# Shaping a minibinder against a bacterial DUF2147 protein

The starting design was a 74-residue minibinder, three helices preceded by a loop, modelled against the strands and an aromatic loop of a bacterial DUF2147 domain-containing protein. All structures and binding effects described here were computed, and none was measured.

Target sequence: MNKNTLLYILLLAPVWAFGQSGITGTWKTIDDETGEAKSIVDIYERNGNFYGKIVKLFRNPGQDPDPICGECPEDDPRYNKKVIGMEIIKDMKREGDKLVGGTVLKPDEGKIYNCKIWIEDGKLKVRGYWGFFYRTQTWLRVE

Starting binder: EEFDFEKHSIAEQLKHAEEHYEMILAFTKKMGKKQRKEIIKDVEKFAKYLEKQPGEEAKELLKFVKKYIKEAKQ

Predicted starting complex, target first:
């Protein structure tokens, strides 16, 4: 392999490796109990903060394919809005290699949790807090 | 139960409380009044559970929990 080919490979590889390892992008959410995919969430940066929206729901036969958040708090702008397209992760701030200080909404419950997000072994860890209680979900990169 | 998102040992929860108490309290105070009351109610149930548990870690965690309940209501 000549020097020109090696230099070309080195210049391209680091850029793509960092982009694929970041928190932004498309993630498949997994039901902890069944192991089945529940949704696709897109995580993105806007004005220095991070957000996430549902772009797809995996519904079972007989379920409403295009539900609204009827359980959302009535004073939240997401109340009675379509779940597909909804920003369920809001106002996350970068702290080192993690996102903190924002929230995650569970539309089927209408509950808003304090949120921490990080990468562990190429998987997205999403931790929701409710007072002293917390739960960590694992989401899988789609792309 | 609803307040047990992920089963954690009392020791793990005590470490969490020791490291993150101020963050936990601040988030609760940012919530709307209805959700803040719901969180406090769930934490009060946890306090009653801890009162029944043996060991020094449960007693220490209960101190954090009681302090949190008092401060979160203000």
């Amino acid at each position: 392999m000549n020097k020109n080919t090696l230099l070309y490979i080195l210049l391209l590889a680091p850029v793509w490796a960092f982009g694929q390892s970041g928190i932004t992008g498309t993630w498949k959410t997994i039901d902890d109990e069944t192991g089945e995919a529940k949704s696709i969430v897109d995580i993105y940066e806007r004005n220095g903060n991070f957000y996430g929206k549902i772009v797809k729901l995996f519904r079972n036969p007989g379920q409403d394919p295009d539900p609204i958040c009827g359980e959302c708090p009535e004073d939240d702008p997401r109340y009675n809005k379509k779940v597909i397209g909804m920003e369920i992760i809001k106002d996350m701030k970068r702290e080192g290699d993690k996102l903190v200080g924002g929230t995650v909404l569970k539309p089927d419950e209408g509950k808003i949790y304090n949120c921490k997000i990080w990468i562990e072994d190429g998987k997205l860890k999403v931790r929701g807090y409710w007072g002293f209680f917390y739960r960590t979900q694992t989401w899988l990169r789609v792309e | 139960e609803e307040f047990d998102f992920e089963k954690h040992s009392i020791a793990e929860q005590l470490k969490h409380a020791e490291e993150h108490y101020e963050m936990i309290l601040a988030f609760t105070k940012k919530m709307g009044k209805k959700q803040r009351k719901e969180i406090i109610k769930d934490v009060e149930k946890f306090a009653k559970y801890l009162e029944k548990q043996p060991g020094e870690e449960a007693k220490e965690l209960l101190k954090f929990v009681k302090k949190y309940i008092k401060e979160a209501k203000q």

The binder gathered around the target's stretch from Tyr129 to Arg135. Target Phe132 touched all three helices, through binder Ala17, Tyr21, Ile24, Val43, Phe64, Val65 and Tyr68. Target Trp130 lay against binder Gln35, Glu38 and Ile39 on helix 2 and formed a hydrogen bond with binder Asp42. The binder's N-terminal loop covered target Phe133, Tyr134 and Arg135. Along another target strand, binder Phe27 rested on Tyr113 and Asn114, while binder Gln35 hydrogen-bonded to the backbone of Ile112.

Each candidate was made from the best design so far, called the template, and was compared with it. All mutations were in the binder.

## Helix 2 and the target's aromatic loop

The first candidate combined I24V, Q35Y, E38V and F46N, and the calculation strongly disfavored it. The new side chains kept their predecessors' partners. Val24 on helix 1 still met target Gly131 and Phe132, while on helix 2, Val38 met target Trp130 and Asn46 met Phe133. Tyr35 preserved the bond to the target's Ile112 backbone and also reached Pro73.

Elsewhere, binder Gln13 and Phe27 gained contacts, but binder His8 lost its hydrogen bond to the target's Tyr134 backbone, and binder Val43 left Phe132. A poorer fit around the aromatic loop was possible, although no single mutation could be blamed.

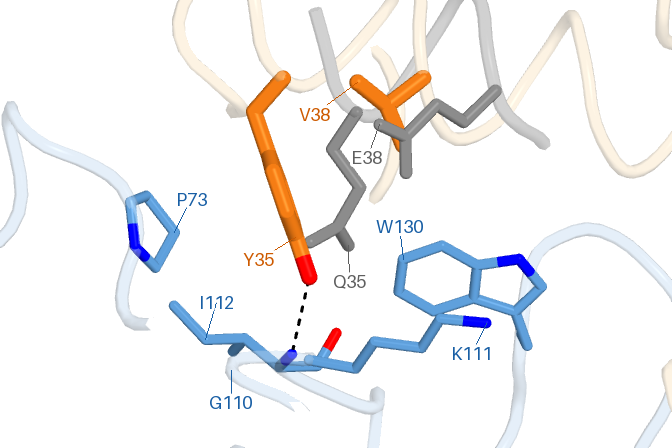
Q35Y and E38V near target Pro73, Ile112 and Trp130, with old side chains in gray, new ones in orange and target residues in blue. Dashes in these pictures mark polar contacts in a single prediction; the text goes by what most predictions agree on, which may be fewer bonds.

The next candidate carried F46Q and V65F and was favored by the calculation. Gln46 stayed against target Phe133. On helix 3, Val65 had touched only target Phe132, whereas Phe65 reached both Phe132 and Phe133. Binder Phe3 also picked up target Trp130. The larger ring at 65 plausibly covered more of the target's hydrophobic surface, though this comparison could not separate the two mutations. Both entered the template.

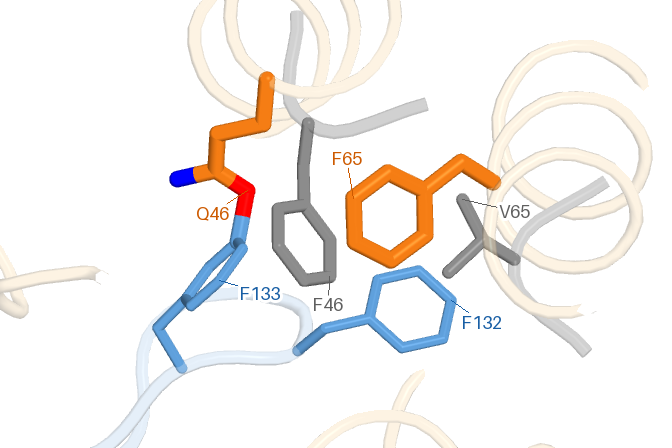
V65F and F46Q beside target Phe132 and Phe133.

## The strand around target Ile112 and Asn114

Pairing K7Y with F27V gave a candidate that was heavily disfavored. Lys7, in the binder's N-terminal loop, had sat near the similarly charged target Arg135. Tyrosine removed that potential repulsion but found no lasting partner. On helix 1, Phe27 had spanned target Thr103, Tyr113 and Asn114, and the shorter valine reached only Asn114.

Binder Phe3 also came away from target Trp130 and Phe133, while the backbone of binder Asp4 gained a hydrogen bond to Arg135. The lost packing may have outweighed the polar gains.

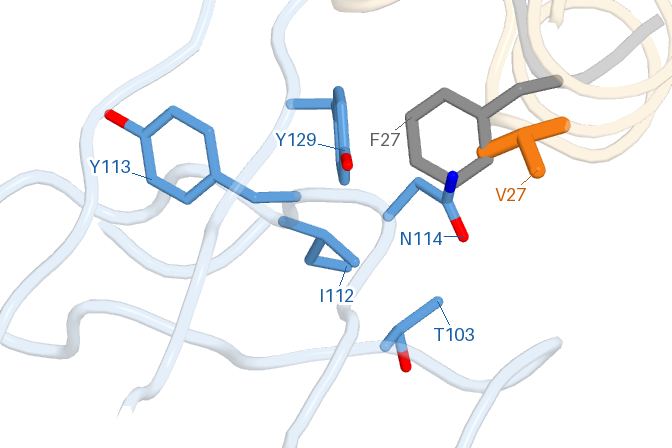
F27V facing target Thr103, Tyr113 and Asn114.

F27Q and D42S, together with the reversions Q46F and F65V, were disfavored by the calculation. Of the partners Phe27 had, Gln27 retained only target Asn114. On helix 2, Ser42 merely grazed target Trp130 and Phe133, without the hydrogen bond that aspartate had made to the tryptophan. Phe46 still met target Phe133, but Val65 no longer did. With several interactions removed at once, the cost could not be assigned to any one position, and the template stood.

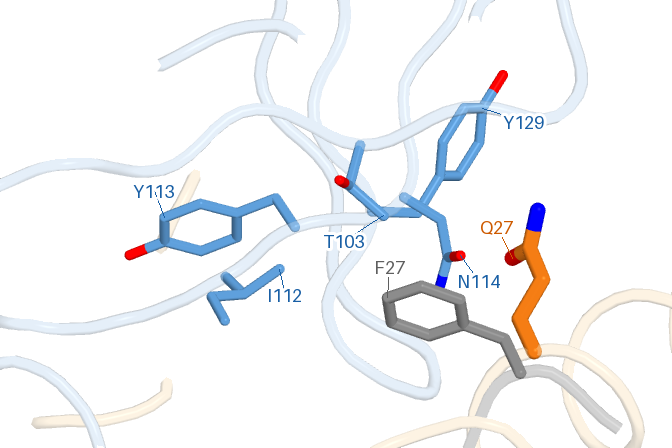
F27Q alongside target Thr103, Tyr113 and Asn114.

Q35N, tried alone, was favored and carried forward. Glutamine at this helix 2 position had bonded to the backbone of target Ile112. Asparagine, shorter by one methylene, bonded to the backbones of both Gly110 and Ile112. It gave up packing against Ile112 but stayed on Trp130.

Nearby, binder Met31 gained contact with target Trp130, and binder Lys34 formed a salt bridge with target Glu71 and a hydrogen bond to its backbone. The shorter amide probably matched the spacing of the exposed target backbone better, helping neighboring residues settle in.

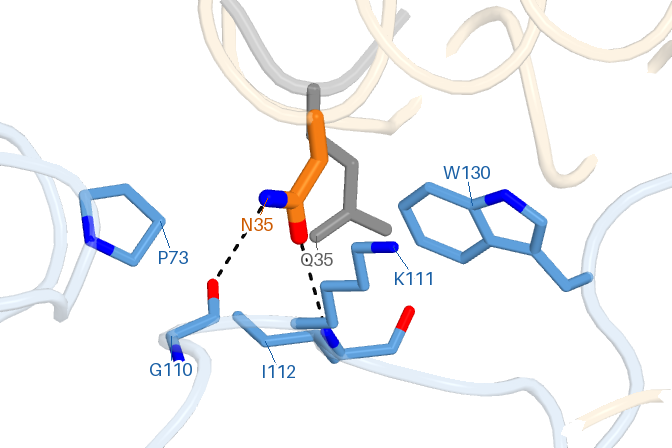
Q35N next to target Gly110, Ile112 and Trp130.

## The pocket around target Phe132

The calculation strongly disfavored the single reversion F65V. Valine kept target Phe132 but lost Phe133, and the binder shifted on the target. Although binder Phe64 regained Phe132, binder Phe5, Phe27 and Met31 lost their respective contacts with target Phe133, Thr103 and Trp130. This candidate isolated position 65 and suggested that, in this template, the large ring helped seat the whole binder.

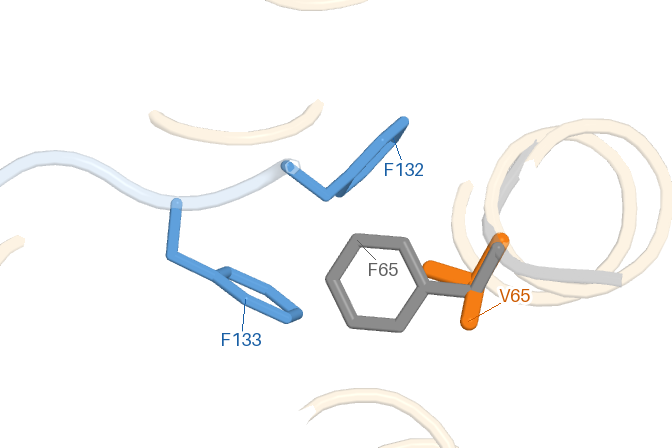
F65V at target Phe132 and Phe133, with the old binder superimposed on the new pose.

A candidate with E2K and I24M was also strongly disfavored. In the N-terminal loop, the backbone of Glu2 had hydrogen-bonded to target Arg135, whereas Lys2 only brushed target Glu109. Met24 kept target Phe132 but lost Gly131, and binder His16 came away from target Tyr129 and Phe132. Branched isoleucine may have fitted against the glycine better than flexible methionine, but reversing a charge near Arg135 could have mattered as much.

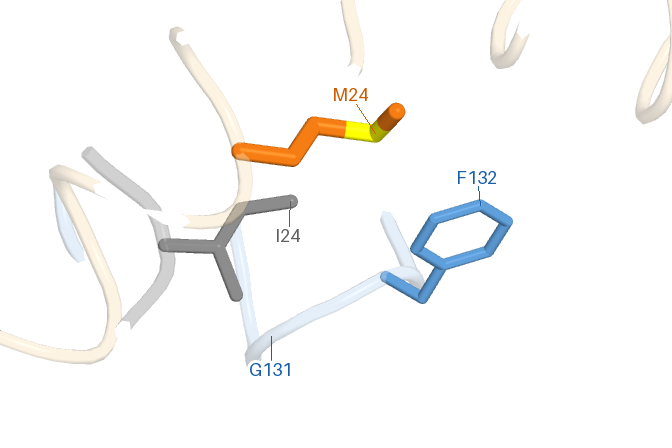
I24M against target Gly131 and Phe132.

## Helix 1 and the loop that follows it

Q13R was neither favored nor disfavored, so the template kept glutamine. Neither side chain made a persistent target contact from this helix 1 position. The added length and positive charge apparently had nothing to act on.

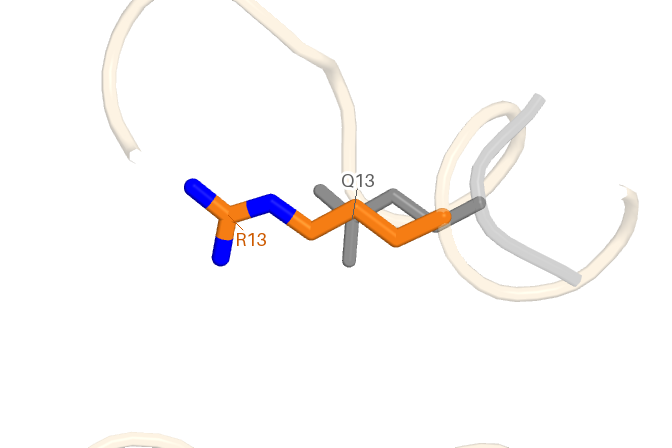
Q13R, with no target residue near enough to be drawn.

The H16V candidate was disfavored by the calculation. In the template, His16 lay against target Tyr129, Phe132 and Tyr134, and valine held on to Tyr134 alone. A flat imidazole ring can extend among aromatic side chains, and the short, branched replacement probably lacked that reach despite being more hydrophobic. Histidine stayed.

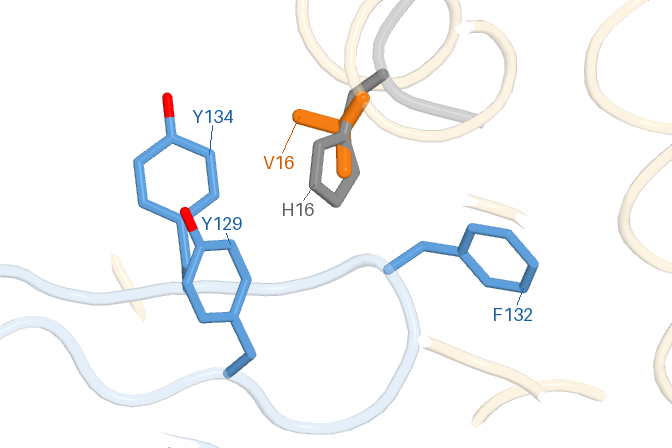
H16V among target Tyr129, Phe132 and Tyr134.

M31Q, in the loop after helix 1, left the prediction essentially unchanged and was not adopted. Methionine's packing against target Trp130 gave way to a glutamine hydrogen bond with the target's Ile112 backbone. Farther off, binder Asp4 gained bonds to target Tyr134 and Thr136, while binder His8 and His16 lost some aromatic packing. The gains and losses appeared to cancel.

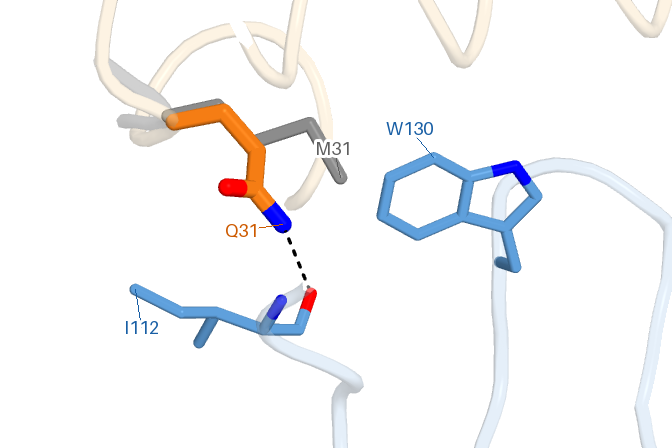
M31Q near target Ile112 and Trp130.

The calculation was likewise indifferent to H20N, and the template remained as it was. Neither histidine nor asparagine at this helix 1 site engaged the target consistently, which fitted the neutral result.

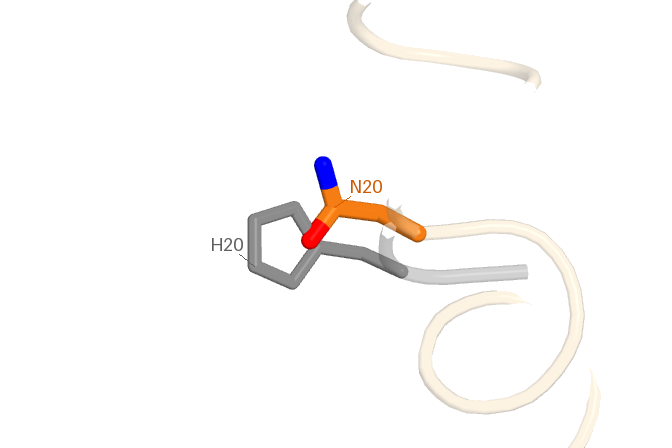
H20N, with no target residue within drawing range.

I24R on its own was disfavored. Arginine kept isoleucine's contacts with target Gly131 and Phe132, added Tyr129 and hydrogen-bonded to Asn114. However, binder His16 lost target Tyr129 and Phe132, and binder Met31 lost Trp130. The long side chain may have disturbed its neighbors or paid a price for placing a charge in hydrophobic surroundings. Extra contacts at the mutated position did not add up to better predicted binding.

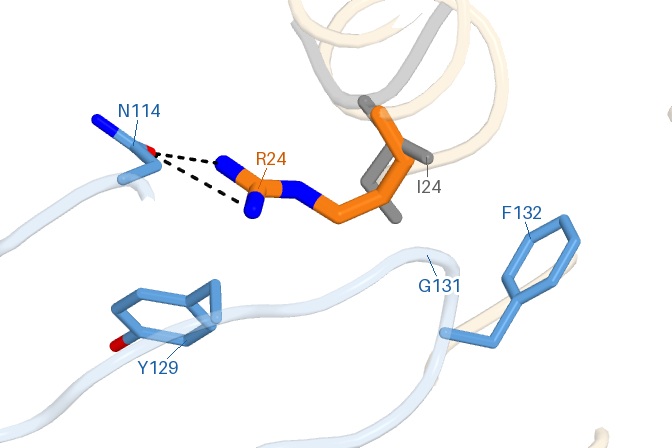
I24R with target Asn114, Tyr129, Gly131 and Phe132.

## The strand edge and the flanks of the aromatic loop

The combination of H20N, F27Q, M31Q and Y68F was favored by the calculation and became the template. Asn20 still had no regular partner. Gln27 kept target Asn114 while giving up Thr103 and Tyr113. Gln31 exchanged methionine's contact with Trp130 for hydrogen bonds to target Asn114 and the Ile112 backbone. On helix 3, Phe68 met target Phe132 as tyrosine had.

Binder His16 lost target Tyr129 but gained a bond to the Phe132 backbone. Binder Lys34 moved its salt bridge from target Glu71 to Glu74, and the backbone of binder Lys33 bonded to target Asp75.

H20N and M31Q had each been neutral alone, and F27Q had appeared in a disfavored set. One reading was that removing the ring at 27 let Gln31 reach Asn114. Y68F was never tested separately, however, so the credit belonged to the group.

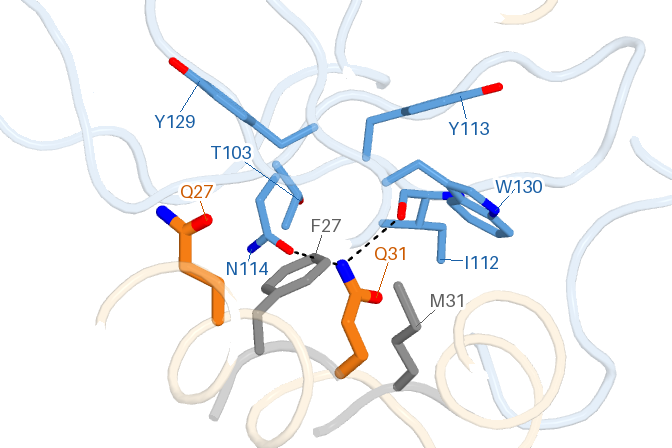
F27Q and M31Q around target Ile112, Tyr113, Asn114 and Trp130.

E38F with F68S was disfavored by a wide margin. Phe38 still lay on target Trp130 and Ser68 still touched Phe132, while binder His16 lost its bond to the Phe132 backbone. Those contacts explained little of so large a drop. Serine would be expected to bury much less of Phe132 than a ring does, but the bulkier residue at 38 could also have contributed.

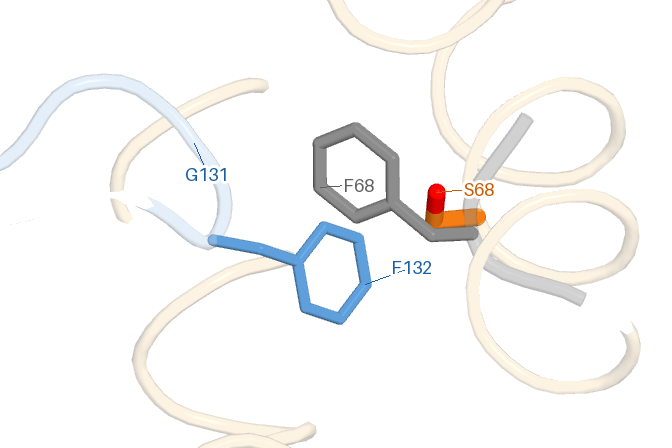
F68S beside target Gly131 and Phe132.

The calculation strongly disfavored the candidate bearing N35F and D42W. In the template, Asn35 bonded to the target's Ile112 backbone, and Asp42 made both a hydrogen bond to target Trp130 and a salt bridge with Lys111. The mutant could not be placed reliably on the target, so its contacts were unknown. Large aromatics replacing these small polar residues plausibly removed the bonds and crowded the binding face of helix 2.

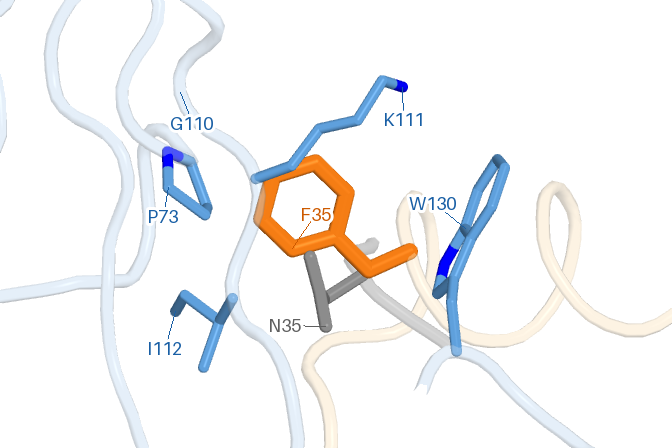
N35F near target Gly110, Lys111, Ile112 and Trp130.

Q27Y plus N35L was heavily disfavored as well. Where Gln27 had touched only target Asn114, tyrosine also reached Thr103 and Tyr113 and bonded to the backbones of Ile112 and Asn114. Leu35 lay against target Pro73, Ile112 and Trp130, but its side chain could not replace asparagine's hydrogen bond. Binder Gln31 also lost its bonds to Ile112 and Asn114. Tyrosine may have displaced Gln31 while leucine removed a polar anchor, though their effects were not separated.

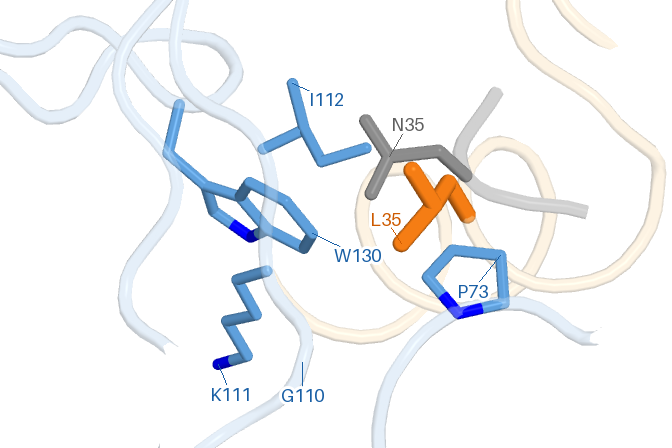
N35L facing target Pro73, Ile112 and Trp130.

## The whole interface

The best design was the template formed by adding H20N, F27Q, M31Q and Y68F to the earlier F46Q, V65F and Q35N. The calculation strongly favored it over the starting design, and its interface was predicted with confidence.

Final binder: EEFDFEKHSIAEQLKHAEENYEMILAQTKKQGKKNRKEIIKDVEKQAKYLEKQPGEEAKELLKFFKKFIKEAKQ

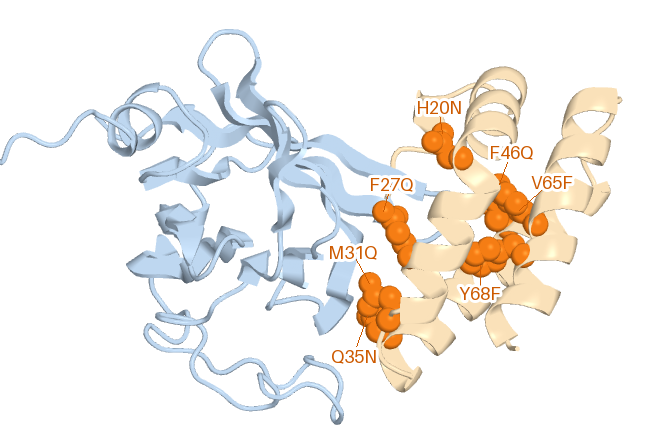
The final complex, with the target in pale blue, the binder in pale orange and side chains that differ from the start as orange spheres.

The predictions favored a binder that enclosed target Phe132 in a hydrophobic pocket, here built from binder Ala17, Tyr21, Ile24, Val43, Phe64, Phe65 and Phe68. Single mutations supported phenylalanine over valine at 65, isoleucine over arginine at 24, and histidine over valine at nearby position 16.

Along the target strand bearing Ile112 and Asn114, they favored amides able to make hydrogen bonds. The clearest case was binder Asn35, while Gln27 and Gln31 were supported only as part of a group. Binder Asp42 paired with target Trp130 and Lys111, binder Glu38 and Ile39 covered Trp130, and binder Lys34 faced the acidic target Glu74 and Asp75, although none of these was tested alone.

Changes at the noncontacting binder positions 13 and 20 made little difference by themselves. The predictions argued against shrinking the rings at 16 and 65 or putting arginine at 24. On the less direct evidence of combined mutations, they also argued against serine at 68, hydrophobic replacements at 38, and bulky aromatic or nonpolar side chains in place of the short polar ones at 35 and 42.